# Binding a sheet edge and a hydrophobic face on CsrA

An exposed β-strand offers backbone hydrogen bonds, but water satisfies those too. A binder must pair with the strand while also covering the nonpolar side chains nearby, without burying unpaired polar groups. That is the problem posed by CsrA, an RNA-binding translational regulator from Gammaproteobacteria.

Target sequence: MLILTRRVGESLMIGDEINVTVLSIRGNQVRIGVNAPKDVSVHREEIYERIRTEGEVPEGEDDSPEKDSTS

Starting design, a 79-residue minibinder: SNFYEIDINPKRDDDIVTEIFNIRHKDTVVEVTFKVKRGKDGKPVIIGEPEVKGGKVSPRMMEILKVIALIAYEIFINQ

The binder's first strand pairs with the target between Val30 and Ala36, its helix covers a hydrophobic face, and a loop follows target Ser41 to Glu45. Residues are the binder's unless marked as the target's. Every structure and binding outcome here is a computed prediction, and none comes from an assay.

## The paired strand and the helix beside it

True or false: lysine in place of Pro10, on the first strand, strengthens binding. True, predicted binding improves. Proline only rests against target Asn28, whereas lysine also hydrogen-bonds to it, including backbone to backbone. Proline lacks an amide hydrogen, so replacing it plausibly extends the strand pairing. This mutant becomes the working design.

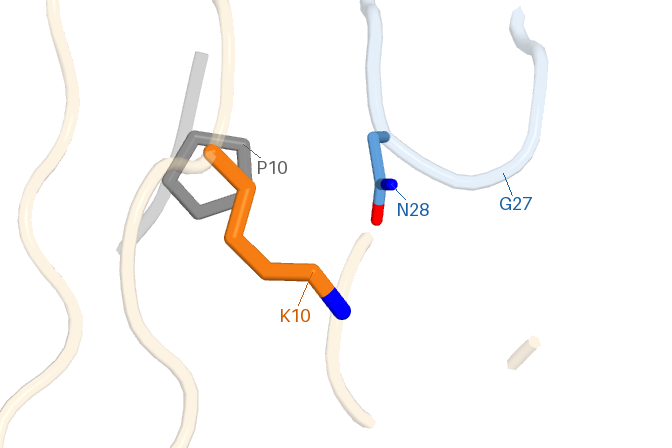
Lysine in place of Pro10 near target Gly27 and Asn28, with the old side chain gray, the new one orange and the target blue. Here and below, any dashes link polar atoms that lie close in one sampled model; some don't hold up in repeat predictions, and the text doesn't count them.

Does tyrosine in place of Ile64, on the helix, hold the target more firmly than the working design does? No, less firmly, the model predicts. The ring keeps target Ile18 and Val40 and reaches Ile14, but the binder's Tyr4 and Val57 lose packing. The extra bulk may disturb its neighbors.

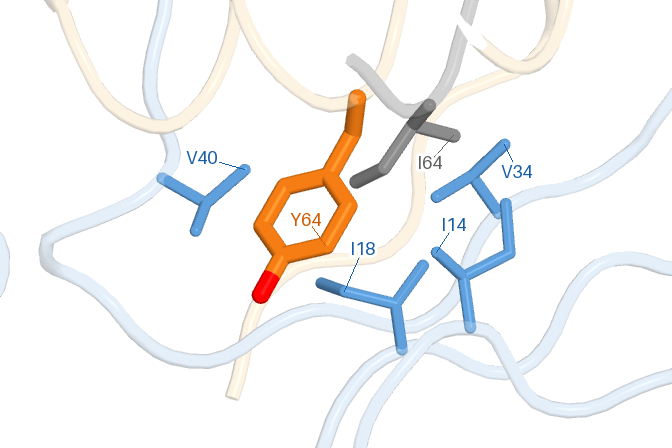
Tyrosine in place of Ile64, with target Ile14, Ile18, Val34 and Val40.

What is the binding outcome of tyrosine in place of Phe3 with serine in place of Asp7? No meaningful shift is predicted. Either ring lies over target Gly33, Val34 and Asn35. Serine trades a salt bridge with target Arg31 for a hydrogen bond to target Gln29, so the bridge looks dispensable.

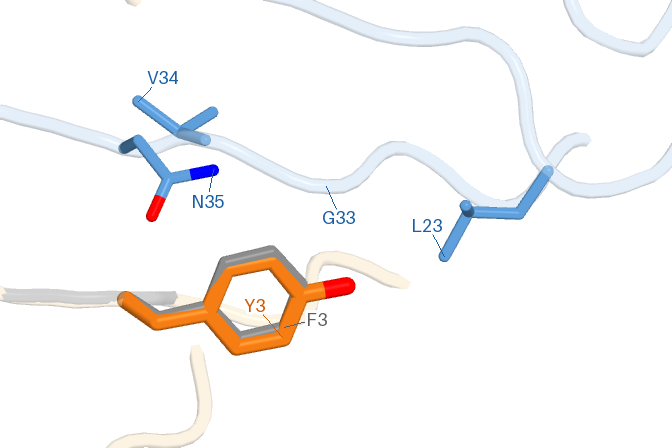
Tyrosine in place of Phe3, with target Leu23, Gly33, Val34 and Asn35.

How would glutamate in place of Phe3, Lys10 and Arg38, plus valine in place of Ile75, change the interaction? It is expected to weaken it. Glu3 only grazes the surface the ring covered. Val75, on the helix, keeps target Ile25 and gains Arg6 but loses Thr5 and Val30. Glu10 retains the backbone bond, and position 38 stays off the interface. Lost nonpolar cover is a plausible cause.

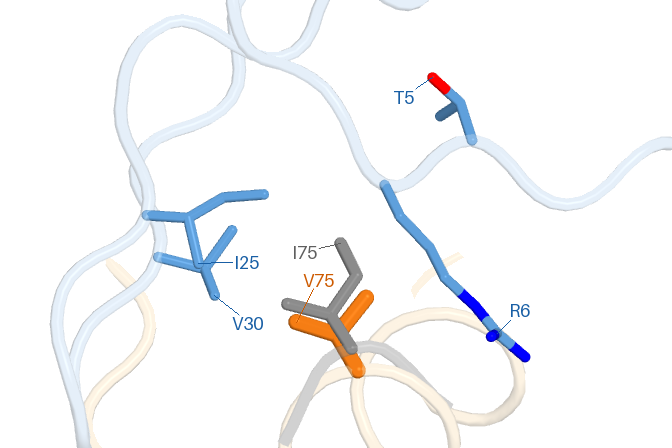
Valine in place of Ile75, with target Thr5, Arg6, Ile25 and Val30.

True or false: tyrosine in place of Phe3 with phenylalanine in place of Tyr4 strengthens binding. True, by prediction. Tyr3 keeps the old contacts. Phe4 gives up a hydrogen bond to the backbone of target Val40 but adds target Val34 and Ser41 to its packing on Val40 and Val42. A less polar ring may sit better among these valines, though neither mutation is tested alone. Both enter the working design.

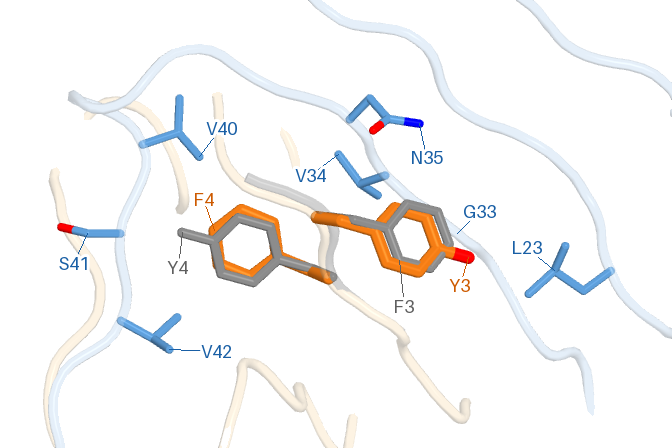
Phenylalanine in place of Tyr4 and tyrosine in place of Phe3, with target Val34, Asn35, Val40 and Val42.

## The helix against the hydrophobic face

Is the target bound more firmly with valine in place of Ile68? No, about as firmly in the model. Both branched side chains reach target Val20 and Ile32, so the extra carbon seems unnecessary. The working design keeps isoleucine.

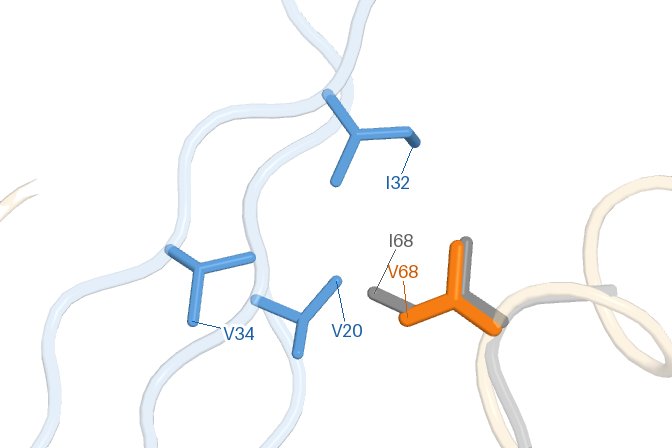
Valine in place of Ile68, with target Val20, Ile32 and Val34.

What comes of threonine in place of Leu70 with asparagine in place of Ile71? A reduction in predicted binding. Position 70 has no lasting target contact either way. Ile71 lies against target Ile3 and Leu12, whereas asparagine hydrogen-bonds to the target backbone from Leu2 to Leu4. Those bonds may not repay the cost of stripping water from an amide.

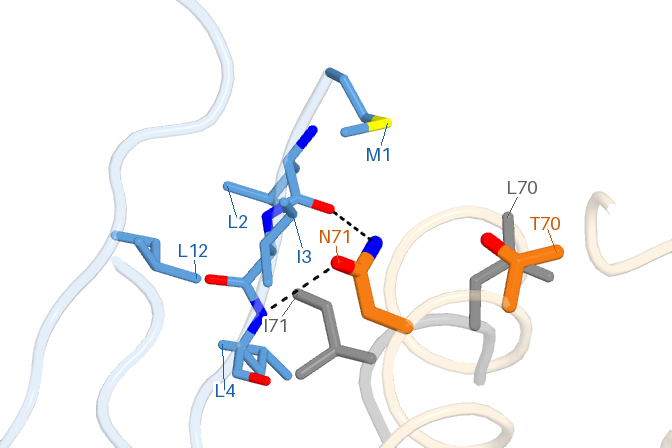
Asparagine in place of Ile71 and threonine in place of Leu70, with target Leu2, Ile3, Leu4 and Leu12.

How would arginine in place of Met61 change the interaction? It is predicted to weaken it greatly. Methionine nestles against target Val40 and Val42, while arginine finds no stable contact, and Asn2, Phe4 and Thr28 each lose one. This nonpolar patch probably cannot accommodate a charge.

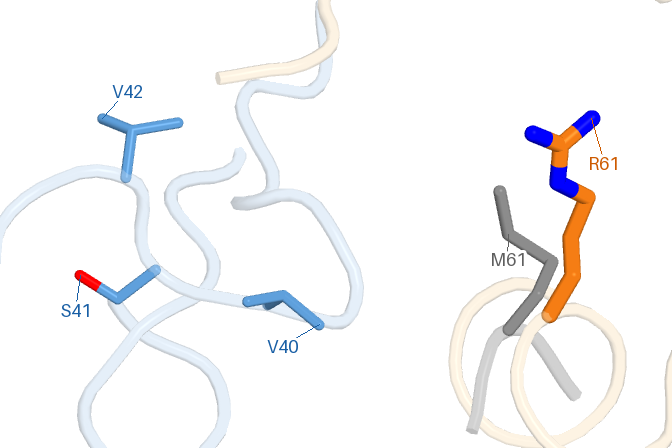
Arginine in place of Met61, with target Val40, Ser41 and Val42.

## Strand, loops and helix together

True or false: histidine in place of Phe4, phenylalanine in place of Lys10, isoleucine in place of Thr28 and valine in place of Ile64 together strengthen binding. True, computed binding improves. Phe10 keeps the backbone bond to target Asn28 and spreads onto Gln29 and Val30, while the binder's Asp27 gains a salt bridge with target Arg44. Yet His4, Ile28 and Val64 each touch less than before, so contacts explain the gain only partly. All four join the working design, with no single one credited.

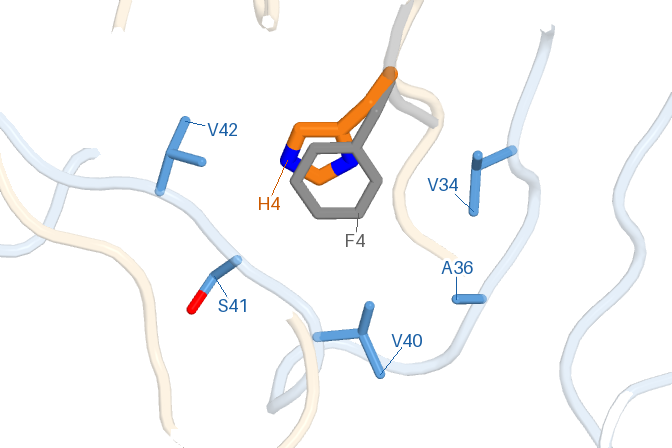
Histidine in place of Phe4, with target Val34, Ala36, Val40, Ser41 and Val42.

Does lysine in place of Arg60, early in the helix, give a firmer hold? No, the predicted hold is about the same. Lysine loses the salt bridge to target Glu17 but keeps the one to Asp39 and still lies against Val40. The Glu17 pairing apparently adds little, and arginine stays.

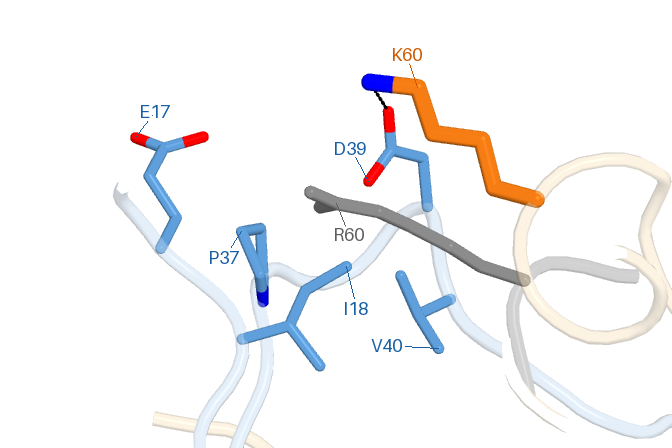
Lysine in place of Arg60, with target Glu17, Asp39 and Val40.

What is the outcome of methionine in place of Tyr3 with tryptophan in place of Val57? A large reduction in modelled binding. Met3 loses target Val34, and the bulky loop residue Trp57 presses on target Val42, which His4 no longer touches. Either the missing ring or crowding could be responsible.

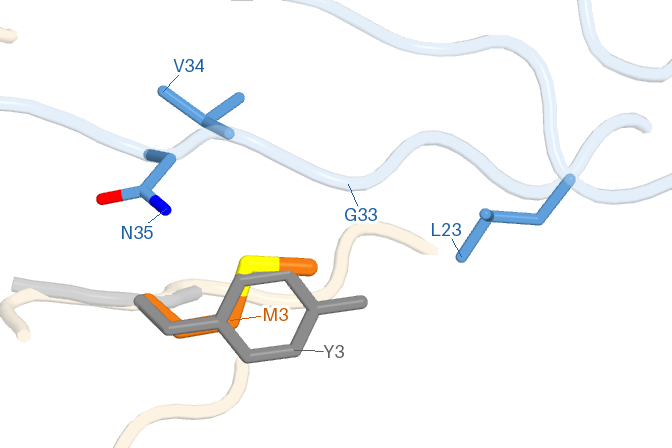
Methionine in place of Tyr3, with target Leu23, Gly33, Val34 and Asn35.

How would isoleucine in place of Met61, methionine in place of Ile68, leucine in place of Ile71 and lysine in place of Phe76 affect binding? They are predicted to weaken it sharply. Ile61 keeps target Val40 but loses Ser41 and Val42. Positions 68 and 71 keep their partners, and Lys76 swaps packing on target Asn28 for hydrogen bonds there and at Gly27. Position 61 may need reach as well as hydrophobicity, though this mutant cannot isolate that.

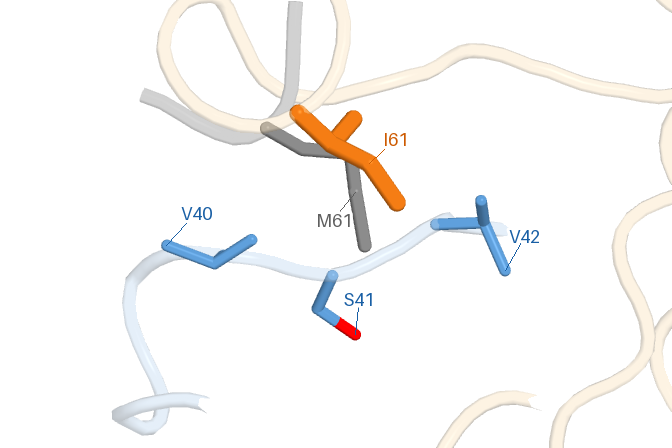
Isoleucine in place of Met61, with target Val40, Ser41 and Val42.

True or false: proline in place of Asn9 strengthens binding. False; predicted binding gets weaker. The hydrogen bond to target Gln29 disappears, and Ile75, Phe76 and Gln79 lose contacts nearby. Proline may distort the strand and shift the helix end with it.

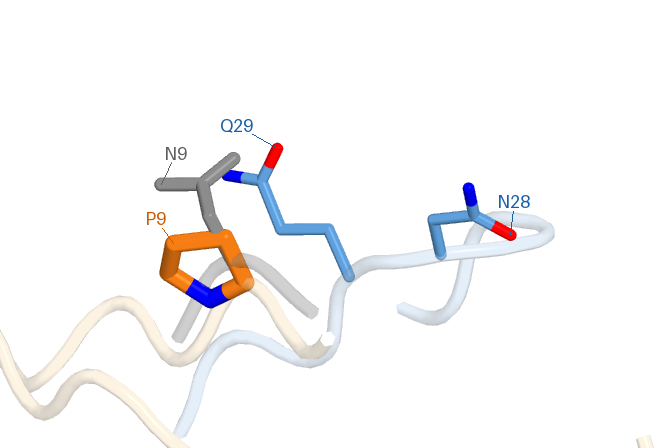
Proline in place of Asn9, with target Asn28 and Gln29.

## The helix end and the rim

Is the target held more firmly with valine in place of Glu74 and arginine in place of Asn78? No, just as firmly by prediction. Val74 gains a contact with target Leu4, while arginine puts a like charge near target Arg6, which asparagine only brushed. The effects may cancel, or both may be small.

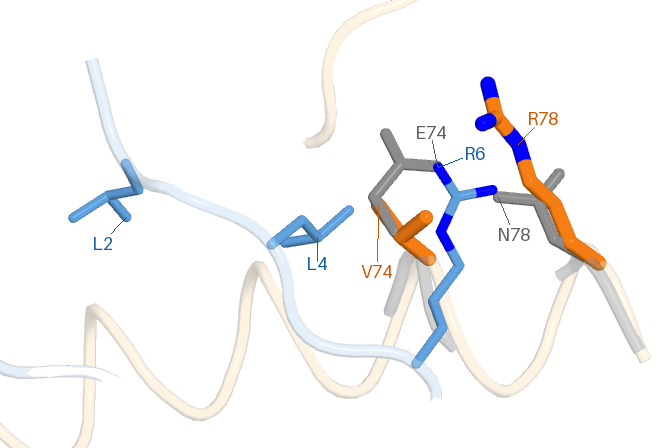
Arginine in place of Asn78 and valine in place of Glu74, with target Leu2, Leu4 and Arg6.

What follows from lysine in place of Ser1, histidine in place of Lys26, arginine in place of Glu74 and glycine in place of Gln79? A predicted reduction in binding. Lys1 gains a hydrogen bond to the backbone of target Glu17, Arg74 reaches target Leu4, and position 26 stays clear. Glycine, however, abandons Gln79's packing on target Ile25 and hydrogen bond to target Gly27, which may outweigh the gains.

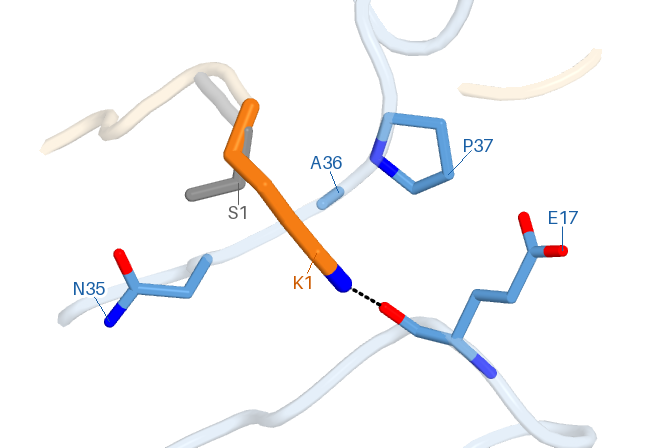
Lysine in place of Ser1, with target Glu17, Asn35, Ala36 and Pro37.

How would isoleucine in place of Val67, aspartate in place of Glu74, leucine in place of Phe76 and tryptophan in place of Gln79 change the interaction? The model expects them to weaken it. Ile67 still meets target Ile14, and position 74 remains unengaged. Leu76 and Trp79 lose their predecessors' hold on target Ile25, Gly27 and Asn28, again suggesting that the helix end matters.

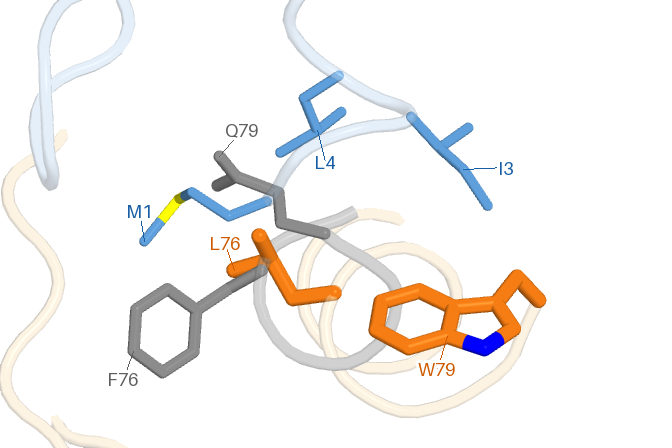
Tryptophan in place of Gln79 and leucine in place of Phe76, the old binder overlaid on the new pose, with target Met1, Ile3 and Leu4.

True or false: phenylalanine in place of Lys56, leucine in place of Arg60, valine in place of Ile71 and methionine in place of Glu74 strengthen binding. False; predicted binding is essentially unchanged. Phe56 keeps its backbone bond to target His43 and adds packing there and on Tyr48. Val71 moves from target Leu4 to Leu12, and Met74 reaches target Ile3 and Thr5. The added packing may offset the salt bridges lost at position 60.

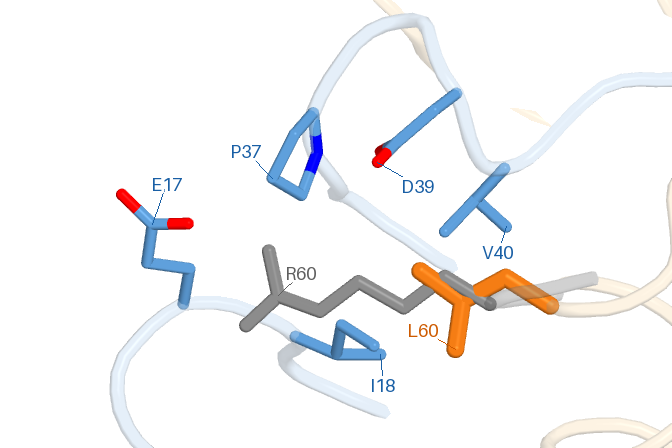
Leucine in place of Arg60, with target Glu17, Asp39 and Val40.

Does leucine in place of Ile6 with lysine in place of Asp7 bind the target more firmly? No, about as firmly, as computed. Leu6 keeps the backbone pairing and packs on target Ile32 as well as Val34. Lys7 rests on target Gln29, and the salt bridge to Arg31 again looks expendable.

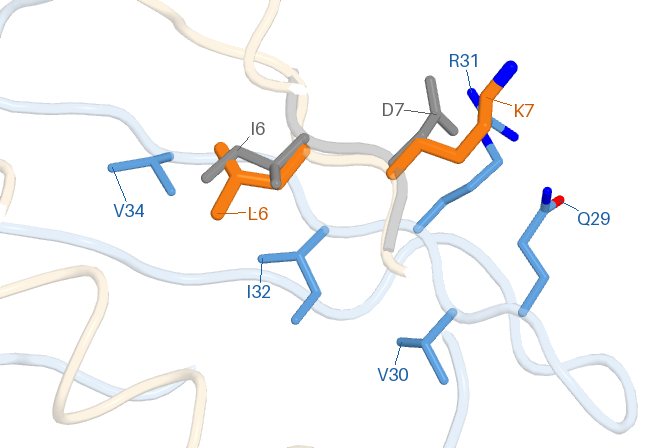
Leucine in place of Ile6 and lysine in place of Asp7, with target Gln29, Arg31, Ile32 and Val34.

What is the outcome of serine in place of Glu5, alanine in place of Ile6, arginine in place of Asp7 and isoleucine in place of Arg60? A reduction in expected binding. Ser5 loses target Leu23, Ala6 touches target Ile32 instead of Val34, Arg7 sits near the like-charged target Arg31, and Ile60 forms no salt bridges. Because other mutants tolerate losing the bridges, thinner packing or repulsion seems the likelier cause.

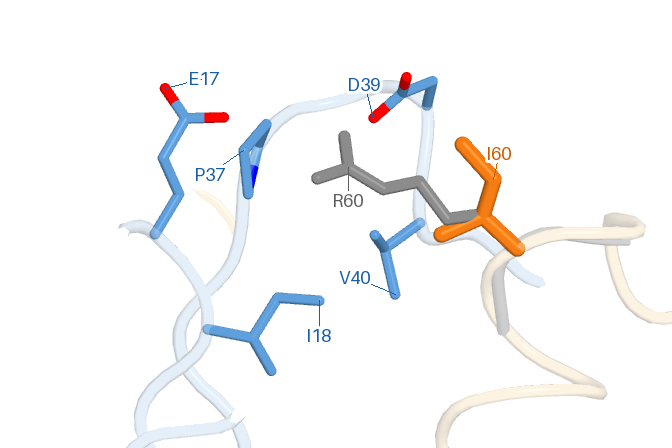
Isoleucine in place of Arg60, with target Glu17, Asp39 and Val40.

## The whole interface

The best design carries Tyr3, His4, Phe10, Ile28 and Val64. It is predicted to bind far better than the starting design, with a confidently modelled interface.

Its sequence: SNYHEIDINFKRDDDIVTEIFNIRHKDIVVEVTFKVKRGKDGKPVIIGEPEVKGGKVSPRMMEVLKVIALIAYEIFINQ

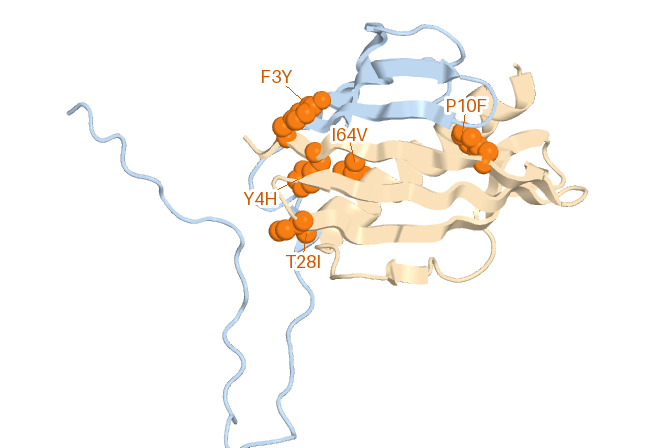
The final complex, target pale blue and binder pale orange, with side chains that differ from the start as orange spheres.

The predictions favor unbroken backbone pairing from binder positions 2 to 10 along target Ala36 to Asn28, supported by the loop's backbone bonds to target Ser41 and His43. The strand does best with an aromatic ring at 3, a ring at 4, a sizeable aliphatic residue at 6 and no proline at 9 or 10.

On the helix, they favor methionine at 61 against target Val40 and Val42, and branched nonpolar residues at 64, 67, 68, 71 and 75. Phe76 and Gln79 appear useful beside target Ile25 to Asn28, although that evidence comes from combined mutations. The salt bridges at 7 and 60 look negotiable. The changes to avoid are charge at 61, a large ring at 64 and, less certainly, a polar residue at 71 or a bulky one at 57.